Design review: a helical minibinder against RsfS

The binder covers a surface of the bacterial ribosomal silencing factor RsfS where strands bearing hydrophobic and acidic side chains meet a helical stretch rich in aromatic and basic ones. It is 72 residues long and lays two helices across this surface and the adjoining loops.

Target sequence: MTSIEKASVCYNCALSKKAVDPVTFDLKGISDVTDVFIILGGTSTRHVQTIASAIEDVLRMAGEKNYHVEGYQNAYWVLIDAGDVVIHVFSEEARRYYDLERHWPDARKIEFDPPAAVEAT

Starting binder sequence: SKEEREEERKRILKGVEMLLELLKDVAKEFKRKFKEEVEKGNKKGAEEELSSFISRAKLLLSIITSMLKAIL

Predicted complex (target, then binder):
């Protein structure tokens, strides 16, 4: 999968688990960290864990074997490293407090059209 | 404003602190898993744990570095 295709799969998975206010940044040419950031919110510890676990599952089913998850147990700031895509799943408190989204003001936001792919199947 | 920049710097530094706590947890998990594989005589498993640790640490340090550069 390309980085954009992988990001789309993770984004749609997060939507299916009702992730709060998803935002995707294109970091190519902006940062060496990765190509794409996805930033997601969850409303509870359990909800954050559900979103994170679902993304792990979809990455595994897509054949991605080299991903890592940090912070899952506390579910305050969960970080999923899928290589060229990094997904952040925040509790509402952490998202507001750390405001990670403001650190890349020049990054272009990616708009996915996920319902077309899901609805087609 | 100058006050907004100072608050942003504080938030950035707190975010870095949180990522350092995650890195500490990654290191603790690595120490445990690496020891277990070595005690089992599983050389390949031990090498895989080391490679995993390096990859996980690299990402966290890269994000930390990017965030710190934003306030320098």
């Amino acid at each position: 999968m390309t980085s954009i295709e992988k990001a789309s799969v993770c984004y749609n998975c997060a939507l299916s688990k009702k992730a709060v206010d998803p935002v995707t940044f294109d970091l190519k040419g902006i940062s060496d960290v990765t190509d794409v950031f996805i930033i997601l919110g969850g409303t509870s510890t359990r909800h954050v864990q559900t979103i994170a676990s679902a993304i792990e599952d979809v990455l595994r089913m897509a054949g991605e074997k080299n991903y890592h998850v940090e912070g899952y147990q506390n579910a305050y700031w969960v970080l999923i490293d899928a290589g060229d895509v990094v997904i952040h799943v925040f509790s509402e408190e952490a998202r507001r407090y750390y405001d990670l989204e403001r650190h890349w003001p020049d990054a272009r936001k990616i708009e996915f059209d996920p319902p077309a792919a899901v609805e087609a199947t | 404003s100058k006050e907004e920049r100072e608050e942003e710097r504080k938030r950035i530094l707190k975010g870095v602190e949180m990522l350092l706590e995650l890195l500490k947890d990654v290191a603790k998990e690595f120490k445990r898993k690496f020891k277990e594989e070595v005690e089992k005589g599983n050389k390949k498993g031990a090498e895989e744990e080391l490679s995993s640790f390096i990859s996980r640490a690299k990402l966290l340090l890269s994000i930390i570095t990017s965030m710190l550069k934003a306030i320098l």

All structures and binding effects here come from computation, not measurement. Each variant is built on, and judged against, the best design so far, called the template.

Variant 1. As long as I12->S and G15->H are included, the binder is expected to underperform the template. In helix 1, I12 rests against target H103, while G15 grazes target W77 and Y98. The variant cannot be placed reliably, so its contacts are unknown. Serine offers less packing surface, and histidine may crowd the aromatic rings. Neither edit is kept.

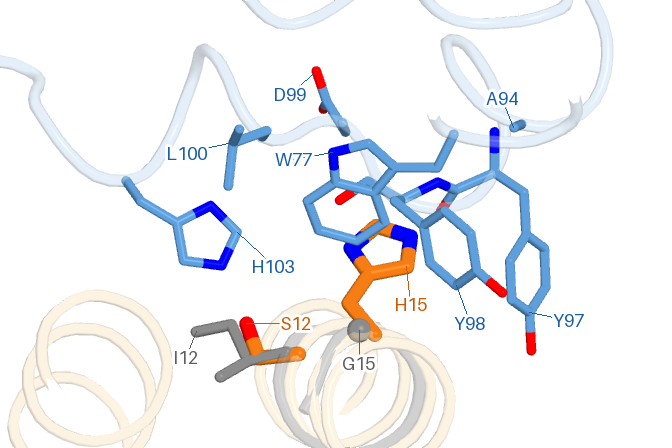
G15->H and I12->S overlaid on the template's pose near target W77, Y98 and H103, with old side chains gray, new ones orange and target residues blue. The close-ups each come from a single predicted structure, whose polar contacts are dashed; the text counts only contacts that most of the models share.

Variant 2. The predicted effect of R11->E and S55->Q on binding is a reduction. R11 in helix 1 lies against target Y97, and S55 in helix 2 only brushes target H68 and D81. No dependable pose emerges. Glutamate may cover the tyrosine ring less well than arginine, but either edit could be responsible, and the template stands.

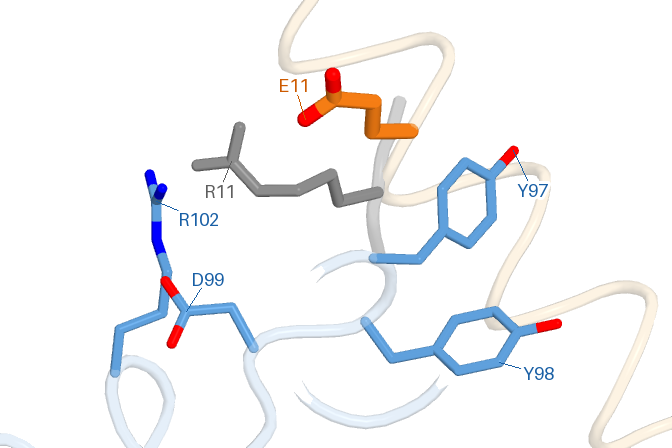
R11->E beside target Y97, Y98, D99 and R102.

Variant 3. With L19->I, R56->P and L60->F in place, predicted binding falls. In the template, L19 meets target W77, L60 skims target L79, and R56 lies against target H68 while forming a salt bridge with target E70. The new pose is uncertain. Proline cannot make that bridge and may distort helix 2, which makes it a plausible cause. All three edits are dropped.

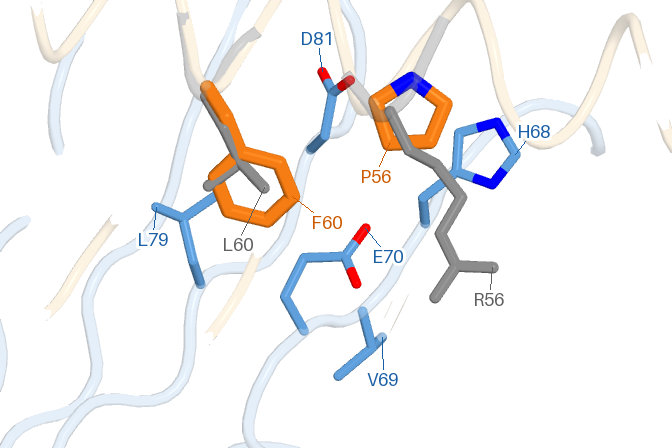
R56->P and L60->F overlaid on the template's pose near target H68, E70 and L79.

Variant 4. Relative to the template, E8->K and R56->M make the design a poorer predicted binder. E8 in helix 1 sits just within reach of target R102, where lysine could be repelled. Methionine suits a helix but lacks the charge that pairs R56 with target E70. Without a trustworthy pose, both explanations remain tentative. The template is unchanged.

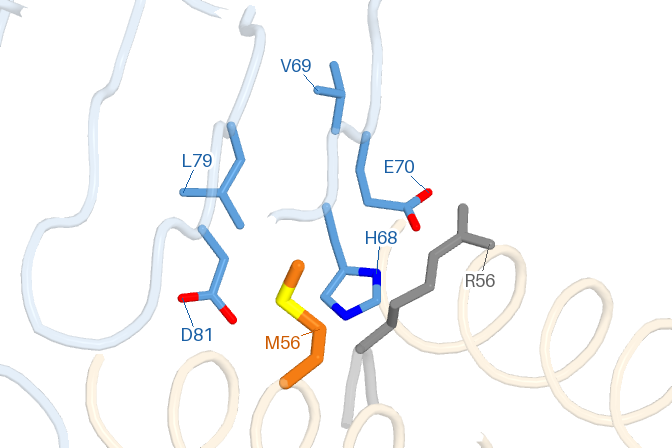
R56->M beside target H68, E70, L79 and D81.

Variant 5. The I12->N, L22->M variant is predicted to bind far more tightly than the template. In helix 1, N12 replaces packing against target H103 with hydrogen bonds to target R102 and H103. Where L22 scarcely reached the strands, M22 settles against target E70, W77 and L79, probably helped by its longer, flexible chain. Binder V26 also gains contact with target E70, although binder E29 now brings a like charge near it. The edits' shares are unresolved, and both enter the template.

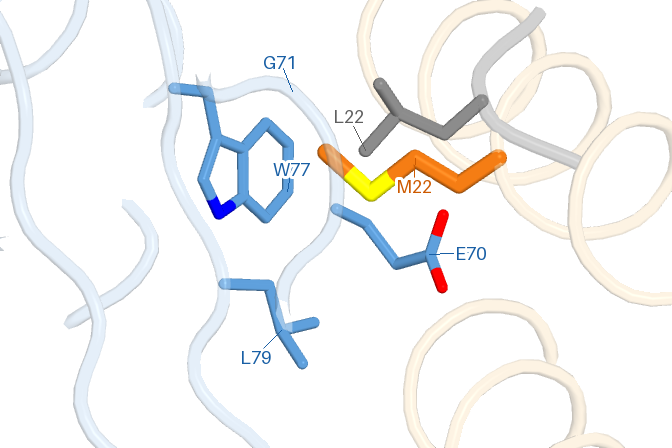
L22->M beside target E70, G71, W77 and L79.

Variant 6. As long as D25->N and S66->Q are included, the binder is expected to outbind the template. Position 25 in helix 1 remains marginal to target E70, though losing its charge may ease repulsion. In helix 2, Q66 retains serine's contact with target W104 and reaches far enough to hydrogen bond to the backbone of target H103. Both edits are carried forward.

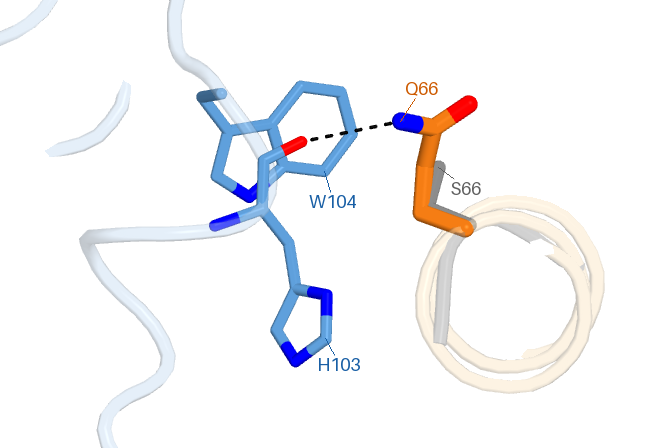
S66->Q beside target H103 and W104.

Variant 7. The computed effect of M22->L and V26->S on binding is a large reduction. Leucine keeps contact with target E70 but gives up target W77 and L79. S26 trades valine's packing for a hydrogen bond to target E70. Together with variant 5, this suggests that methionine's hydrophobic reach matters, although losing valine may also cost. The template keeps M22 and V26.

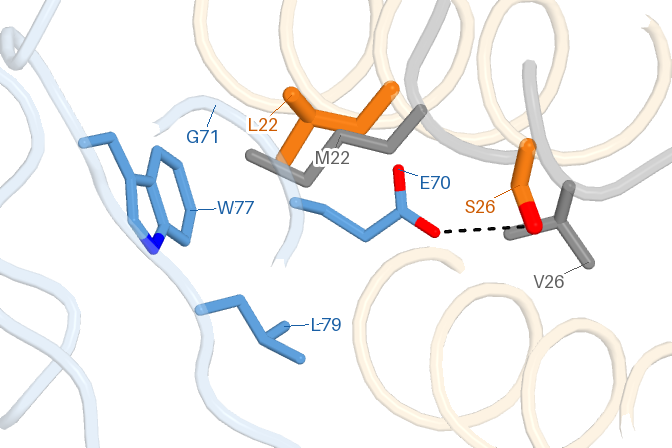
M22->L and V26->S beside target E70, W77 and L79.

Variant 8. With N12->T, K14->D and A70->T in place, predicted binding rises. T12 keeps the hydrogen bond to target R102 and adds packing against target H103. D14 lies against target Y97 as lysine did, but also hydrogen bonds to it, as binder K10 now does. Near the end of helix 2, T70 turns a glancing contact with target H103 into packing and a hydrogen bond. Short polar side chains appear to suit these rings, which offer both flat faces and polar edges. All three edits join the template.

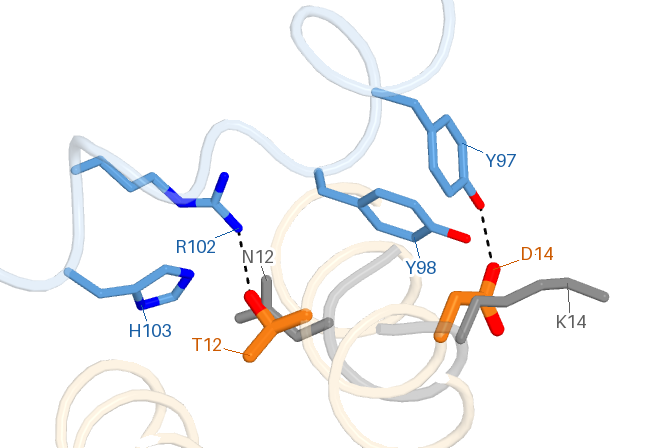
K14->D and N12->T beside target Y97, Y98, R102 and H103.

Variant 9. Relative to the template, L59->R and S62->M give an equivalent predicted binder. In helix 2, L59 sits against target D81 and V86. Arginine leaves V86, forms a salt bridge with D81 and reaches the target loop at V33 and T34. M62 extends serine's contact with target V33 to S31 and F37. Binder S52 loses its hydrogen bond to target H68. The broader contact brings no clear gain, and neither edit is kept.

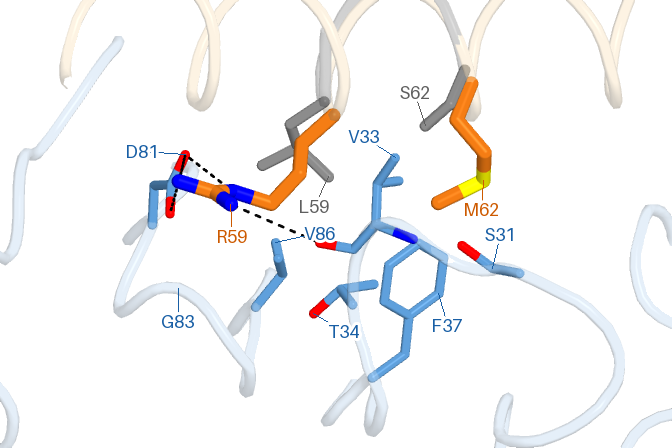
L59->R and S62->M beside target S31, V33, T34, F37 and D81.

Variant 10. The G15->N, N25->S variant is predicted to bind far less tightly than the template. N15 presses against target W77 and Y98, which glycine only grazed, and hydrogen bonds to the Y98 backbone. S25 gains a hydrogen bond to target E70. These gains do not explain the loss. Burying an amide in a tight space may be costly, and binder R11 now sits near the like charge of target R102. Both edits are dropped.

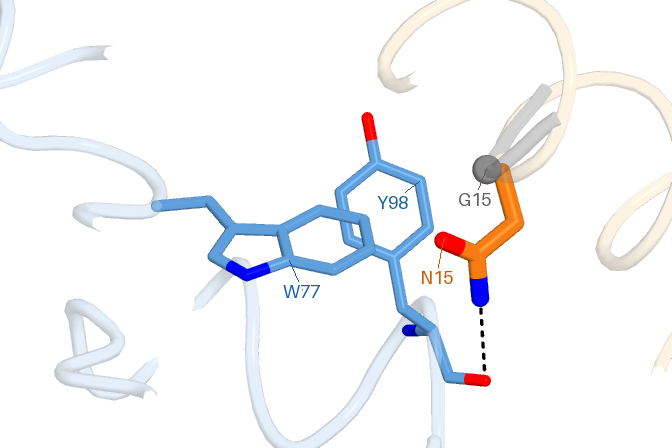
G15->N beside target W77 and Y98.

Variant 11. As long as D14->M and G15->W are included, the binder is expected to fall far short of the template. W15 spreads over target Y76, W77, F90, A94 and Y98, but M14 loses aspartate's hold on target Y97. Binder K10, T12 and M18 also lose contacts with target Y97, H103 and Y98, respectively. The bulky ring may be unseating helix 1, though its effect is not isolated. The template stands.

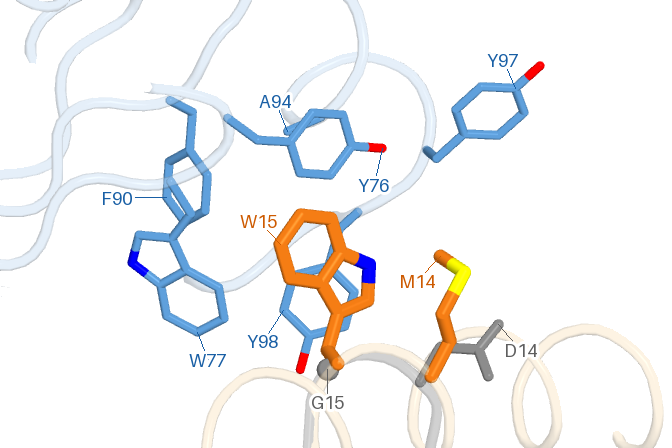
G15->W and D14->M beside target Y76, W77, F90, Y97 and Y98.

Variant 12. The predicted effect of E8->M and L60->I on binding is neutral. In this template, E8 makes a salt bridge and a backbone hydrogen bond with target R102, which methionine replaces with packing. I60 loses leucine's faint contact with target L79. Both positions seem to allow some latitude, and neither edit is adopted.

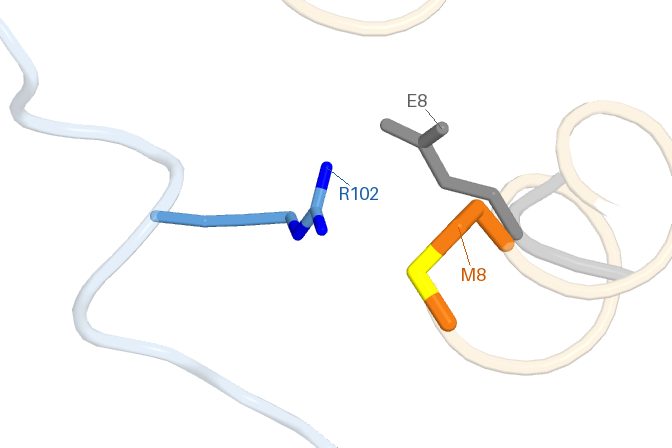
E8->M beside target R102.

Variant 13. With V26->N and Q66->Y in place, modelled binding falls. N26 exchanges valine's packing against target E70 for hydrogen bonds to target H68 and E70. Meanwhile binder S52 and R56 lose their bonds to H68, and R56 loses its salt bridge, so asparagine may be competing for their partners. Y66 stays against target W104 but shifts its hydrogen bond from the backbone of target H103 to that of target I30. Neither edit is kept.

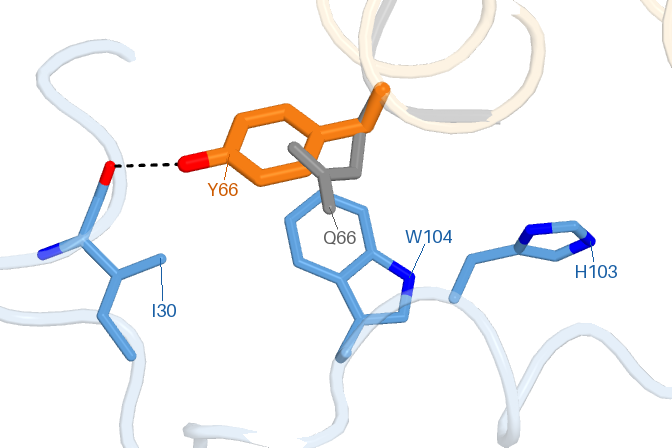
Q66->Y beside target I30, H103 and W104.

Variant 14. Relative to the template, T12->I and M18->Y leave predicted binding about the same. I12 keeps the packing against target H103 but gives up the hydrogen bond to target R102. Y18 adds target Y76 to methionine's contacts with target W77 and Y98. The edits may each matter little or may cancel, and the template is retained.

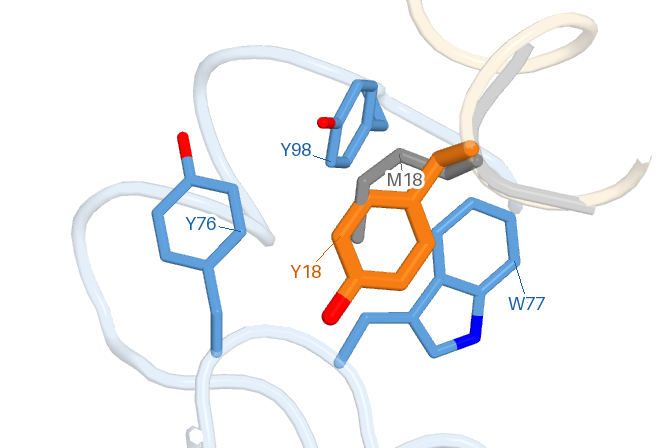
M18->Y beside target Y76, W77 and Y98.

Variant 15. The L19->W, L59->M variant is predicted to bind much less tightly than the template. L19 contacts only target W77, whereas tryptophan also covers target E70 and L79. M59 adds target V33 and L79 to leucine's contacts. However, binder M22 loses target W77 and L79, and binder V26 loses target E70. The new side chains probably displace neighbors that filled this space better. Both edits are dropped.

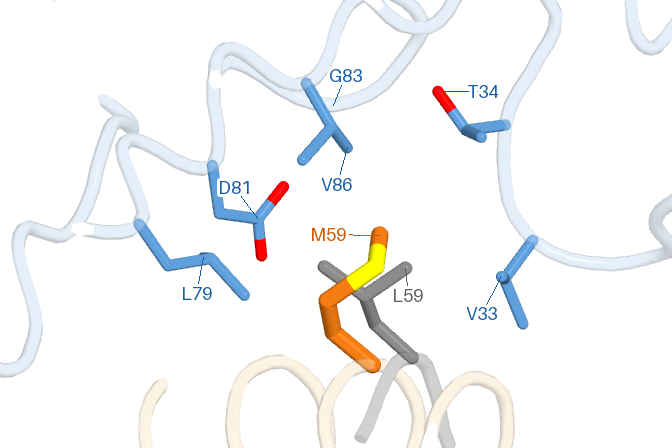
L59->M beside target V33, L79, D81 and V86.

Variant 16. As long as R56->N, L60->V and Q66->W are included, the binder is expected to underperform the template. N56 still touches target H68 and bonds to target D81, but arginine's hydrogen bond to H68 and salt bridge to target E70 are gone. V60 makes no lasting contact. W66 preserves glutamine's contacts and adds target I30, although binder I63 loses target W104. The missing bridge is a plausible cause, consistent with variants 3 and 4. The template stands.

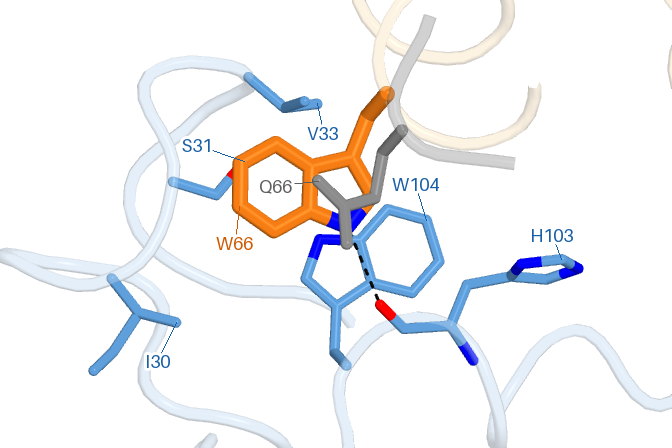
Q66->W beside target I30, V33, H103 and W104.

The best design overall is variant 8, which is predicted to bind far better than the start and has a confidently modelled interface. Relative to the start, it carries I12->T, K14->D, L22->M, D25->N, S66->Q and A70->T.

Final binder sequence: SKEEREEERKRTLDGVEMLLEMLKNVAKEFKRKFKEEVEKGNKKGAEEELSSFISRAKLLLSIITQMLKTIL

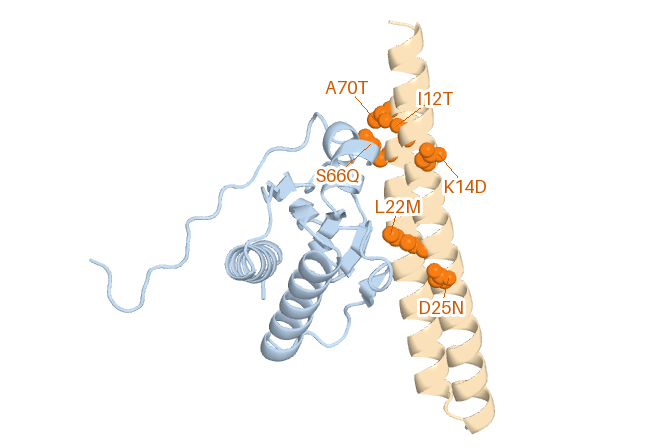
The whole final complex, with the target pale blue, the binder pale orange and side chains that differ from the start as orange spheres.

Every variant combines edits, so preferences at single positions are inferences. On helix 1, the predictions favor glycine at 15 and a hydrophobic run of M18, L19, M22 and V26 across target Y98, W77, L79 and E70, with a long, flexible side chain at 22. On helix 2, they favor arginine at 56 to engage target H68 and E70, while I63 and M67, never varied, supply hydrophobic packing. Around target Y97, R102 and H103, they favor side chains that both pack and hydrogen bond, as T12, D14, Q66 and T70 do. Binder positions 8, 12, 18, 59, 60 and 62 each accept an alternative in the pairings tried.

The predictions disfavor enlarging binder G15, replacing R56, putting small polar residues at 26, or placing bulky aromatics at 19 or 66. Across this surface, they favor added contacts that leave the packing of M22, the salt bridge of R56 and the hold on target Y97 intact.